# Refining a Nanobody Against an SMI1/KNR4 Family Protein, Swap by Swap

The target is an SMI1/KNR4 family protein from Streptomycetaceae, possibly one domain of it.

Target sequence: MTTEKYLSTIEALAVQPFPEVAHVDASGEGGPEHHVRVLQVSRDFWDDDEGQAWVEAEAELQACLDDLAARLTTWWGNAFVVDLGPYLSAGYEGESVPEPLDYLSQQAVSMQVWPLPDRGRWLALSIGQADKELPLILFAAVGRASALNLNMSGRS

Starting nanobody, numbered sequentially along the chain shown: QVQLVETGGGLVQAGGSLRLSCAASGNIFRLYSMGWYRQAPGKQRELVAAIFRNGATLYADSVQGRFTISRDNAKNAVYLQMNSLTPEDTAVYFCNANPMLSWLEPEKYAYWGQGTQVTVSS

Here is the predicted structure of the unmutated complex.
Amino acid sequence: MTTEKYLSTIEALAVQPFPEVAHVDASGEGGPEHHVRVLQVSRDFWDDDEGQAWVEAEAELQACLDDLAARLTTWWGNAFVVDLGPYLSAGYEGESVPEPLDYLSQQAVSMQVWPLPDRGRWLALSIGQADKELPLILFAAVGRASALNLNMSGRS
Amino acid sequence: QVQLVETGGGLVQAGGSLRLSCAASGNIFRLYSMGWYRQAPGKQRELVAAIFRNGATLYADSVQGRFTISRDNAKNAVYLQMNSLTPEDTAVYFCNANPMLSWLEPEKYAYWGQGTQVTVSS
């Protein structure tokens, strides 16, 4: 099942070391402070003037996200929600925004976050869209606890 | 919405050089990776070079060592320096802007310019 493959990907991503050098491949990117992985991509919306295809695609991705979130909650406990708006604003004002927040805030308004204290990091799920004509994307992302000012005992 | 305009194409003799430019509307370098693609008559469009939002680059094997992609954030522009050109480099060259981390289906996930013709005579 697609959900089980996504869960396997998420589980591996949560423990994967942060690379010393930024890289990009077919399914995501990583760097010294983050991983981002594309789990699911919707159709595009170049010809969706009335927004019906968008609504259907968003509902499909949201259902997938909800299913994953329920499973992650059984593994890691309750998530909390992070508003990405402040990070977007900070970046536009020229402030340094840690990854993956700089990338995600430009595409999504919020994310669900599971703390991973044993590793000094967190894992998030979010649905984003770079612009109205482009596909919706379901992301999994991993960042350092310090990017969100979390009080964690782990090392990353 | 992003709009892209390519310039710098033209006719050049084999062994010569050209510099393509791609000007973009809006600030694209915080989110978008940029790419150059080319399409010769009767052939499929192919990736030539990419520069990611973090500055990393990727080149097609056929242009490695001859072409250099770069960008200038202040001018919101991307460049392709093409050296040691051969007739096989003749094509329409397209700039694109892609917010995806993957390059599997760039025509679905990117904004594209209209293209600029490069013709290399023997």
């Amino acid at each position: 099942m697609t959900t089980e493959k996504y869960l396997s990907t998420i589980e591996a991503l949560a423990v994967q070391p942060f690379p010393e050098v930024a890289h990009v491949d077919a399914s995501g990117e990583g760097g010294p402070e983050h991983h981002v992985r594309v789990l699911q991509v919707s159709r595009d919306f170049w010809d969706d003037d009335e927004g019906q295809a968008w609504v259907e695609a968003e509902a499909e991705l949201q259902a997938c996200l909800d299913d994953l979130a329920a499973r992650l909650t059984t593994w890691w406990g309750n998530a909390f929600v992070v508003d990405l708006g402040p990070y977007l604003s900070a970046g536009y004002e020229g402030e340094s925004v840690p990854e993956p927040l700089d990338y995600l805030s430009q595409q999504a308004v919020s994310m669900q976050v599971w703390p991973l204290p044993d590793r000094g990091r967190w894992l998030a799920l979010s649905i984003g869209q770079a612009d109205k004509e482009l596909p919706l994307i379901l992301f999994a992302a991993v960042g350092r606890a310090s990017a969100l000012n979390l009080n964690m005992s782990g090392r990353s | 919405q992003v709009q892209l305009v390519e310039t710098g194409g033209g006719l050049v003799q084999a062994g010569g050089s050209l510099r393509l430019s791609c000007a973009a509307s809006g600030n694209i370098f915080r989110l978008y990776s940029m790419g150059w693609y080319r399409q010769a008559p009767g052939k499929q469009r192919e990736l030539v070079a990419a520069i990611f939002r973090n500055g990393a680059t990727l080149y097609a094997d056929s242009v490695q060592g001859r072409f250099t992609i770069s960008r200038d954030n202040a001018k919101n522009a991307v460049y392709l320096q093409m050296n040691s050109l051969t007739p096989e480099d003749t094509a329409v060259y397209f700039c694109n802007a892609n917010p995806m981390l993957s390059w599997l289906e760039p025509e679905k996930y990117a904004y594209w310019g209209q293209g600029t013709q490069v013709t290399v005579s023997s």

All structures here were predicted, and whether a swap helped, hurt or left binding unchanged was also judged by computation, not by experiment.

## Step 1: L31F and N98F

The first step made two swaps in the binder. L31, in CDR1, packed on the target's helical residues Y103, Q106 and Q107 and on A130 in a nearby loop, and its backbone hydrogen-bonded to Q106. N98, in CDR3, had no steady contact with the target. L31F kept the side chain hydrophobic but made it aromatic; N98F replaced a polar side chain with an aromatic one.

Predicted affinity was higher, so both swaps were carried into the working design. F31 packed on the target's D102, Y103 and Q106, while F98 still made no steady contact. Nearby, the binder's I28 gained packing on target Y92 and Q106, but R30 lost its contacts with Q106. The larger aromatic face at 31 may have helped, though the contacts don't settle which swap mattered.

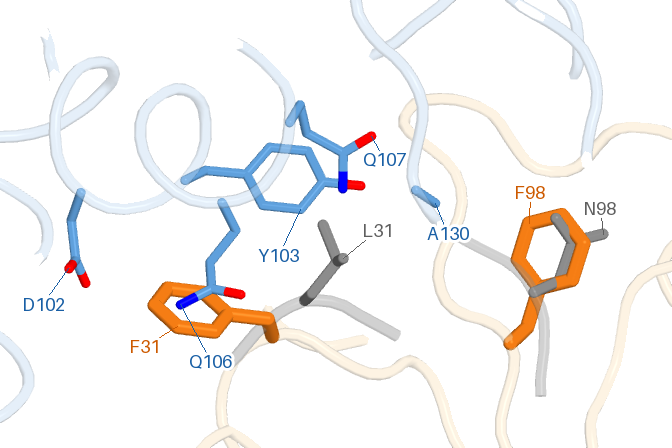
L31F and N98F, with the old side chains in gray, the new ones in orange and target residues D102, Y103, Q106, Q107 and A130 in blue. Each close-up shows one of several predicted models, with close polar atoms joined by dashes; the text follows the consensus of the predictions, so the two can differ.

## Step 2: F31E and W103R

Next, F31 became a glutamate, and W103 in CDR3 became an arginine. F31 packed on the target's D102, Y103 and Q106. W103 packed on target D25, in a strand, and shared a backbone-to-backbone hydrogen bond with it.

The model ranked this pair far lower, and the working design stayed as it was. Neither new side chain could be placed with confidence, so there are no new contacts to read. One likely problem is charge: E31 would bring a negative group to a spot where F31 had packed beside the target's acidic D102. The separate effect of W103R is unknown.

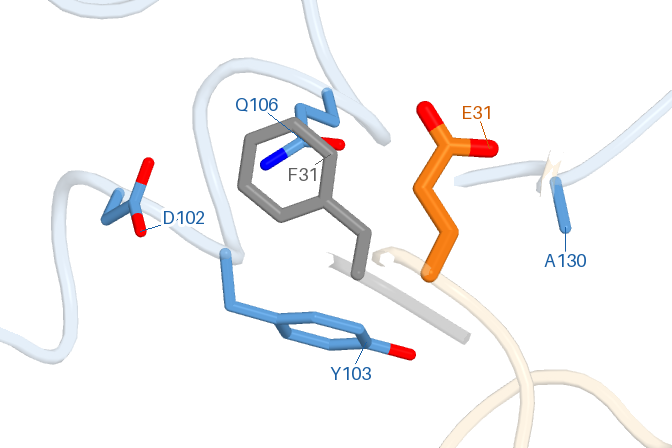
F31E beside target residues D102, Y103, Q106 and A130.

## Step 3: R30H and N54F

This step changed one residue in CDR1 and one in CDR2. R30 formed a salt bridge with the target's D102 and packed on G91. N54 packed on the target's A22. The swaps put histidine at 30 and phenylalanine at 54.

By the model, the variant was far less likely to bind, and it was set aside. F54 did spread over the target's A22, H23, V24 and E29, but H30 made only slight contact with D102 and Q106. Histidine is shorter than arginine and often uncharged, so it was probably a weaker partner for D102. Broader packing at 54 did not rescue the pair.

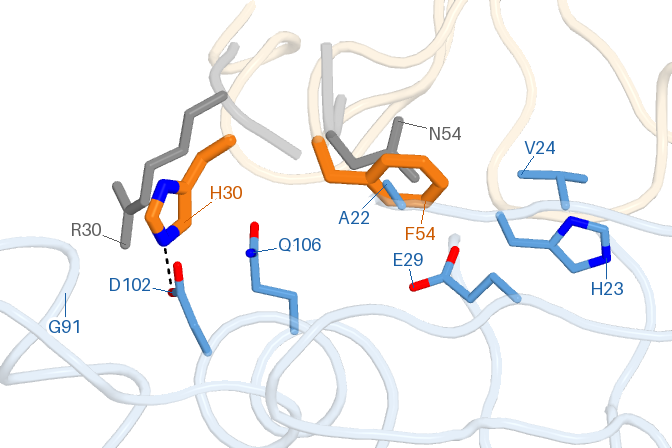
R30H and N54F, with target residues A22, H23, V24, E29, G91, D102 and Q106.

## Step 4: S102F and E105N

Both swaps fell in CDR3. The side chain of S102 hydrogen-bonded to the backbone of the target's A26 and packed on that residue. E105 had no steady target contact. S102F added a large aromatic ring, and E105N removed a negative charge.

Predicted affinity was lower, so the working design did not change. F102 left A26 and packed on the target's V41 and I137, a hydrophobic pair in its strands. N105 remained without steady contact. Elsewhere, F31 lost its packing on target D102 and Y103. The bulk of phenylalanine may have cost more than its new packing returned, but E105N was present too.

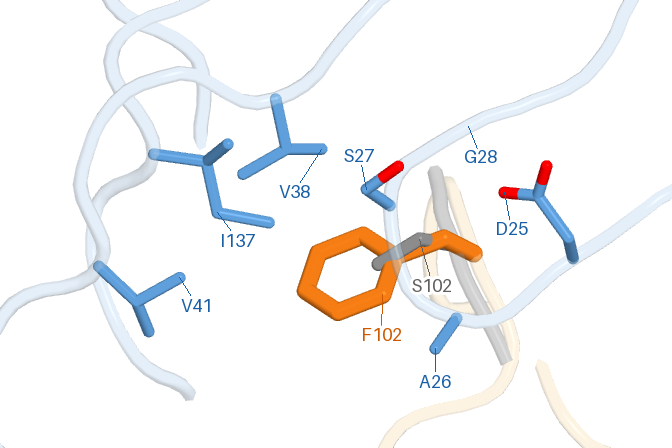
S102F, with target residues D25, A26, S27, G28, V38, V41 and I137.

## Step 5: L101Q and Y109L

Two more CDR3 residues were swapped here. L101 packed on the target's Y103, Q107, I137 and F139, and its backbone hydrogen-bonded to Y103. Y109 hydrogen-bonded to the target's D44 and packed on D44, L134 and P135. L101Q made a hydrophobic side chain polar, while Y109L did the reverse, removing a hydroxyl.

The variant ranked far lower by prediction, leaving the working design in place. The new side chains had no reliable modelled position. Leucine at 109 cannot hydrogen-bond to D44 through its side chain, which probably contributed, but the pair does not show how the loss divides between the positions.

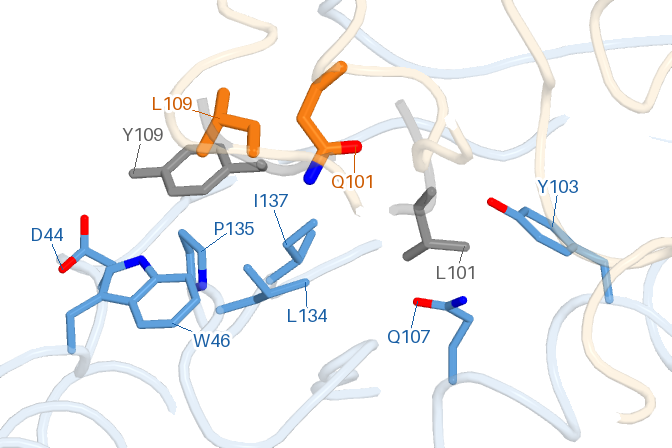
L101Q and Y109L laid onto the earlier design's pose, with target residues D44, W46, Y103, Q107, L134, P135 and I137.

## Step 6: M100I and W103N

In CDR3, M100 packed on the target's L134, P135 and I137, with a backbone hydrogen bond to Y103. W103 packed on target D25 and shared a backbone-to-backbone hydrogen bond with it. The swaps introduced isoleucine at 100 and asparagine at 103.

Predicted affinity was far lower, and neither swap was kept. I100 kept only a faint contact with I137, while N103 moved its packing to the target's A26. F31 gained packing on target Q107 and A130, which evidently was not enough. The small, polar asparagine probably gave up much of the surface that tryptophan could cover, although M100I may share the blame.

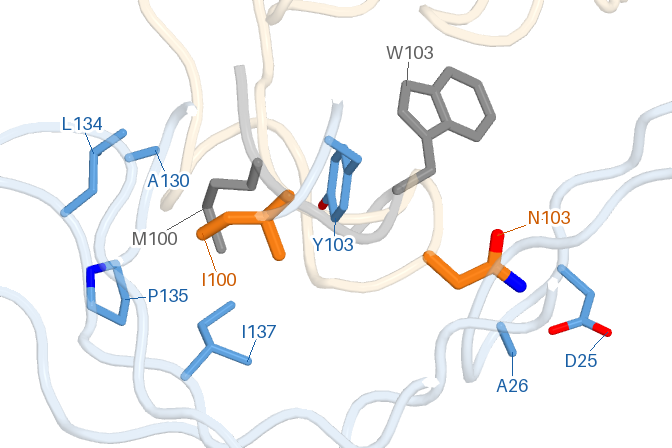
M100I and W103N, with target residues D25, A26, Y103, A130, L134, P135 and I137.

## Step 7: S102L

Position 102 came up again, this time alone. In the working design, S102 still packed on the target's A26 and hydrogen-bonded to its backbone through the side chain. Leucine would give up that hydrogen bond for a medium-sized hydrophobic group.

The model ranked S102L higher, and it joined the working design. The pose shifted, and L102 packed on the target's P135 and I137. In CDR2, R53 gained a salt bridge with target D102, and N54 gained a hydrogen bond to E29. Leucine's hydrophobic side chain likely suited P135 and I137 better than a serine would, though the wider shift may also have mattered.

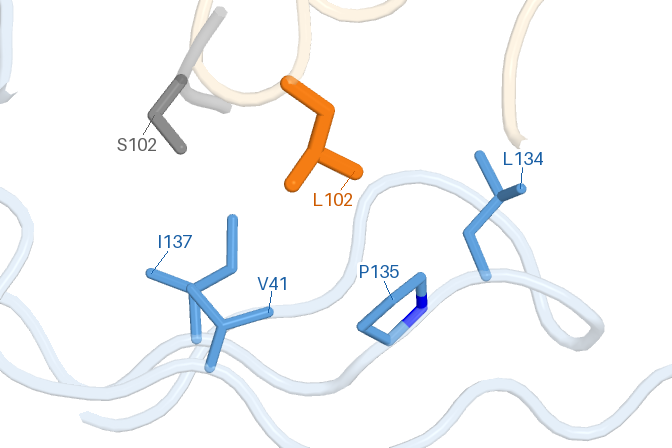
S102L, with the old binder laid onto the new pose, beside target residues V41, L134, P135 and I137.

## Step 8: P99L and L102W

P99 packed on the target's A130 and L134, and the newly placed L102 packed on P135 and I137. This step swapped P99, also in CDR3, for leucine, and L102 for the much larger tryptophan.

The result was far less likely to bind, by the model, so L102 and P99 remained. W102 kept its contacts with P135 and I137 and added V41, but L99 touched only A130. The binder's L101 also lost packing on target Y103, and W103 lost packing on V24. Tryptophan's size may have crowded its neighbors, but P99L cannot be ruled out as a cause.

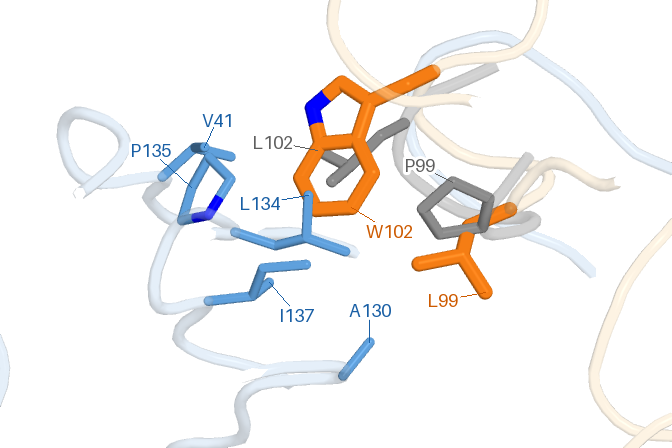
P99L and L102W, with target residues V41, A130, L134, P135 and I137.

## Step 9: F31L

F31, which by now packed on the target's Y92 and Q106, was returned to the starting residue, leucine. The change was made alone.

Predicted affinity was about the same, and the working design kept F31. L31 packed on the target's Y103, Q106 and A130, so it swapped one set of neighbors for another. Both side chains are hydrophobic, which probably explains why either was tolerated. This also leaves open whether L31F drove the gain in the first step, although the surrounding design had since changed.

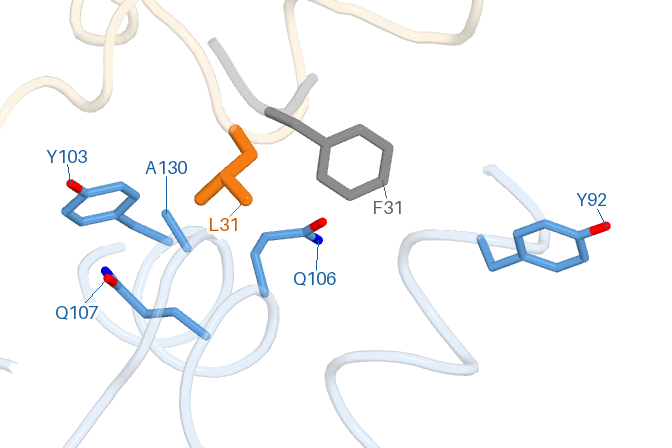
F31L, with target residues Y92, Y103, Q106, Q107 and A130.

## Step 10: L101K

Here L101 was tested alone. It packed on the target's G28 and V38, in strands, and on the helical Y103. Lysine would put a positive charge in its place.

The variant ranked far lower in the prediction, and L101 stayed. K101 had no trustworthy modelled placement. The likely reason is that a charged side chain was a poor substitute for leucine beside hydrophobic V38.

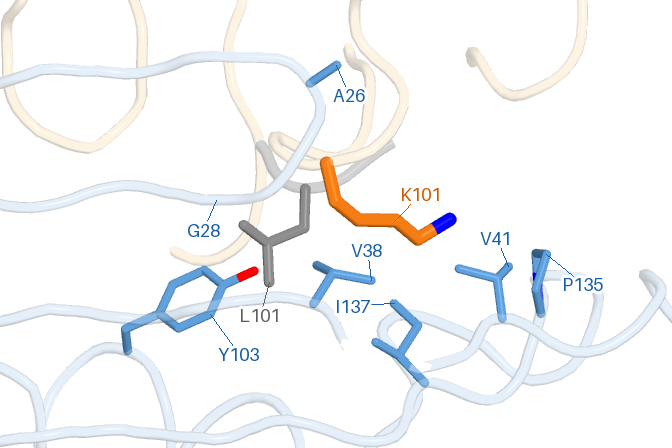
L101K, with target residues A26, G28, V38, V41, Y103, P135 and I137.

## Step 11: M100I

M100 now packed on the target's V24, E29 and Y103. The swap to isoleucine, previously paired with W103N, was made by itself.

Predicted affinity was lower, so methionine was retained. I100 packed on the same target residues as M100, and Q1 and Y111 of the binder even gained hydrogen bonds to target E133. The listed contacts do not explain the drop.

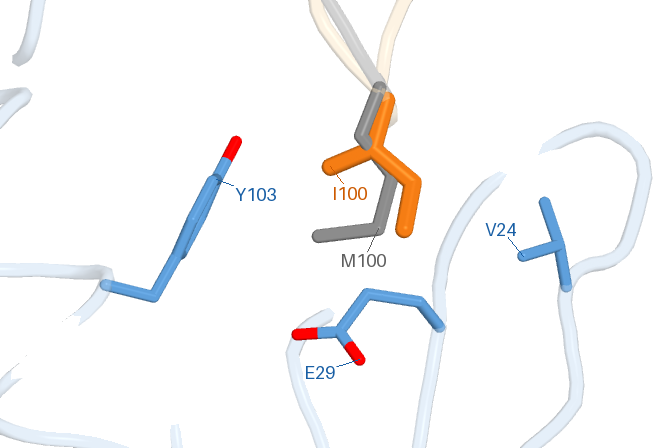
M100I, with target residues V24, E29 and Y103.

## Step 12: F52L and N54S

Both swaps were in CDR2. F52 packed on the target's V24. N54 packed on A22, and its side chain hydrogen-bonded to E29 and to the backbone of H23. Leucine replaced the aromatic ring at 52, and serine shortened the polar side chain at 54.

By prediction, this pair was far less likely to bind, and the working design was unchanged. L52 only grazed V24, and S54 had no steady target contact. R53 also lost its salt bridge with target D102. Serine was probably too short to replace asparagine's contacts, but the share due to F52L is unclear.

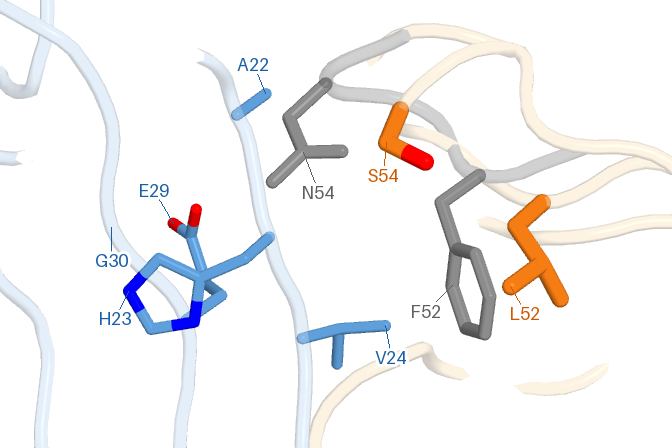
F52L and N54S, with target residues A22, H23, V24, E29 and G30.

## Step 13: Y32E and P106A

Y32, in CDR1, hydrogen-bonded to the target's D131. P106, in CDR3, had no steady target contact. The step placed a negatively charged glutamate at 32 and a small alanine at 106.

The model ranked the pair higher, and both swaps entered the working design. E32 made only slight contact with target Q106, and A106 made none that was steady. Nearby, F29 gained packing on the target's L88 and Q106, while R30 exchanged its salt bridge with D102 for a side-chain hydrogen bond to the backbone of Q106. The direct contacts do not explain the gain, and neither swap can be credited alone.

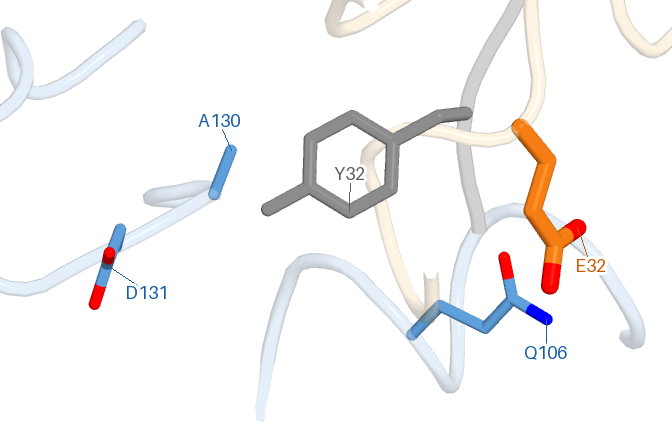
Y32E, with target residues Q106, A130 and D131.

## Step 14: L101Y and Y109V

L101 packed on the target's G28, E29, V38 and Y103. Y109 packed on D44, L134 and P135, and hydrogen-bonded to D44. The swaps put a larger aromatic residue at 101 and a small hydrophobic one at 109.

Predicted affinity was far lower, and the working design held. Y101 still packed on G28, V38 and Y103, and added I137, but V109 made only light contact with W46, L134 and P135. Valine has no hydroxyl with which to keep the hydrogen bond to D44, a plausible part of the loss. Whether L101Y did harm of its own is uncertain.

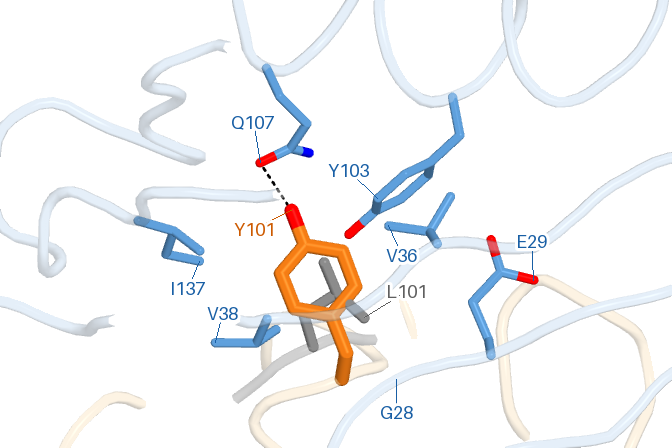
L101Y, with target residues G28, E29, V36, V38, Y103, Q107 and I137.

## Step 15: F29L and N54R

F29, in CDR1, packed on the target's L88, Y92 and Q106. N54, in CDR2, packed on A22 and hydrogen-bonded to E29 and to the backbone of H23. Leucine took the place of the aromatic residue, and long, charged arginine took the place of asparagine.

This variant ranked far lower by the model and was not adopted. The pose shifted: L29 barely reached Q106, R54 made only marginal contact with E99, and R30 lost its contacts with Q106 and A130. Leucine lacks the flat aromatic ring that F29 offered, which may have weakened the CDR1 contact, but the effects of the two swaps cannot be separated.

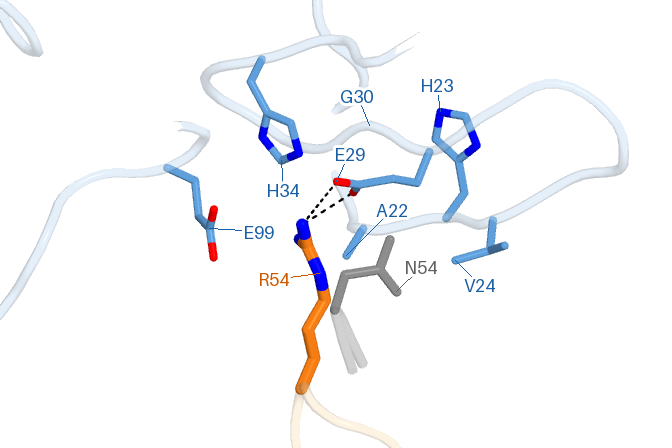
N54R, with target residues A22, H23, V24, E29, G30, H34 and E99.

## The final design

The best design overall was the one reached with Y32E and P106A. It also carried L31F, N98F and S102L, and its predicted affinity was far higher than that of the starting nanobody.

Final sequence: QVQLVETGGGLVQAGGSLRLSCAASGNIFRFESMGWYRQAPGKQRELVAAIFRNGATLYADSVQGRFTISRDNAKNAVYLQMNSLTPEDTAVYFCNAFPMLLWLEAEKYAYWGQGTQVTVSS

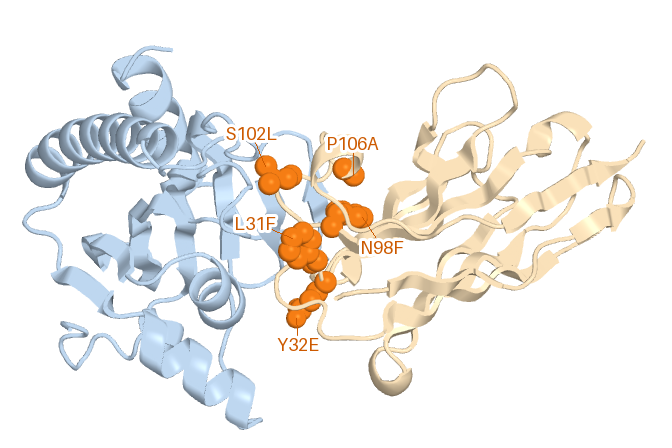
The whole final complex, with the target in pale blue, the binder in pale orange and the side chains that differ from the start shown as orange spheres.

## What this target wants from a binder

The predictions favored a hydrophobic core in CDR3. Position 101 is the clearest case: leucine packed against the target's G28, V38 and Y103, and lysine alone was strongly disfavored. Glutamine and tyrosine also fared badly there, but each came with a change at 109. At 102, leucine alone improved on serine, while the bulkier phenylalanine and tryptophan did poorly in paired swaps. At 100, methionine was preferred to isoleucine, for reasons the contacts do not show.

Around that core, aromatic and polar groups appeared to matter, with less certainty because the evidence came from pairs. The safer choices were to keep W103 near the target's V24 and D25, and Y109 where it can both pack on L134 and P135 and hydrogen-bond to D44. In CDR2, N54 suited A22, H23 and E29; phenylalanine, serine and arginine all appeared in much weaker variants. F52 was also best left alone.

In CDR1, position 31 accepted phenylalanine or leucine, while glutamate appeared only in a much weaker pair. F29 and R30 were worth keeping beside the target's helices. Y32E with P106A was favored as a pair, without a clear contact-based reason.

The main things to avoid, by these predictions, are charge at 101, oversized side chains at 102, and the assumption that broader packing at one position will make up for losses elsewhere.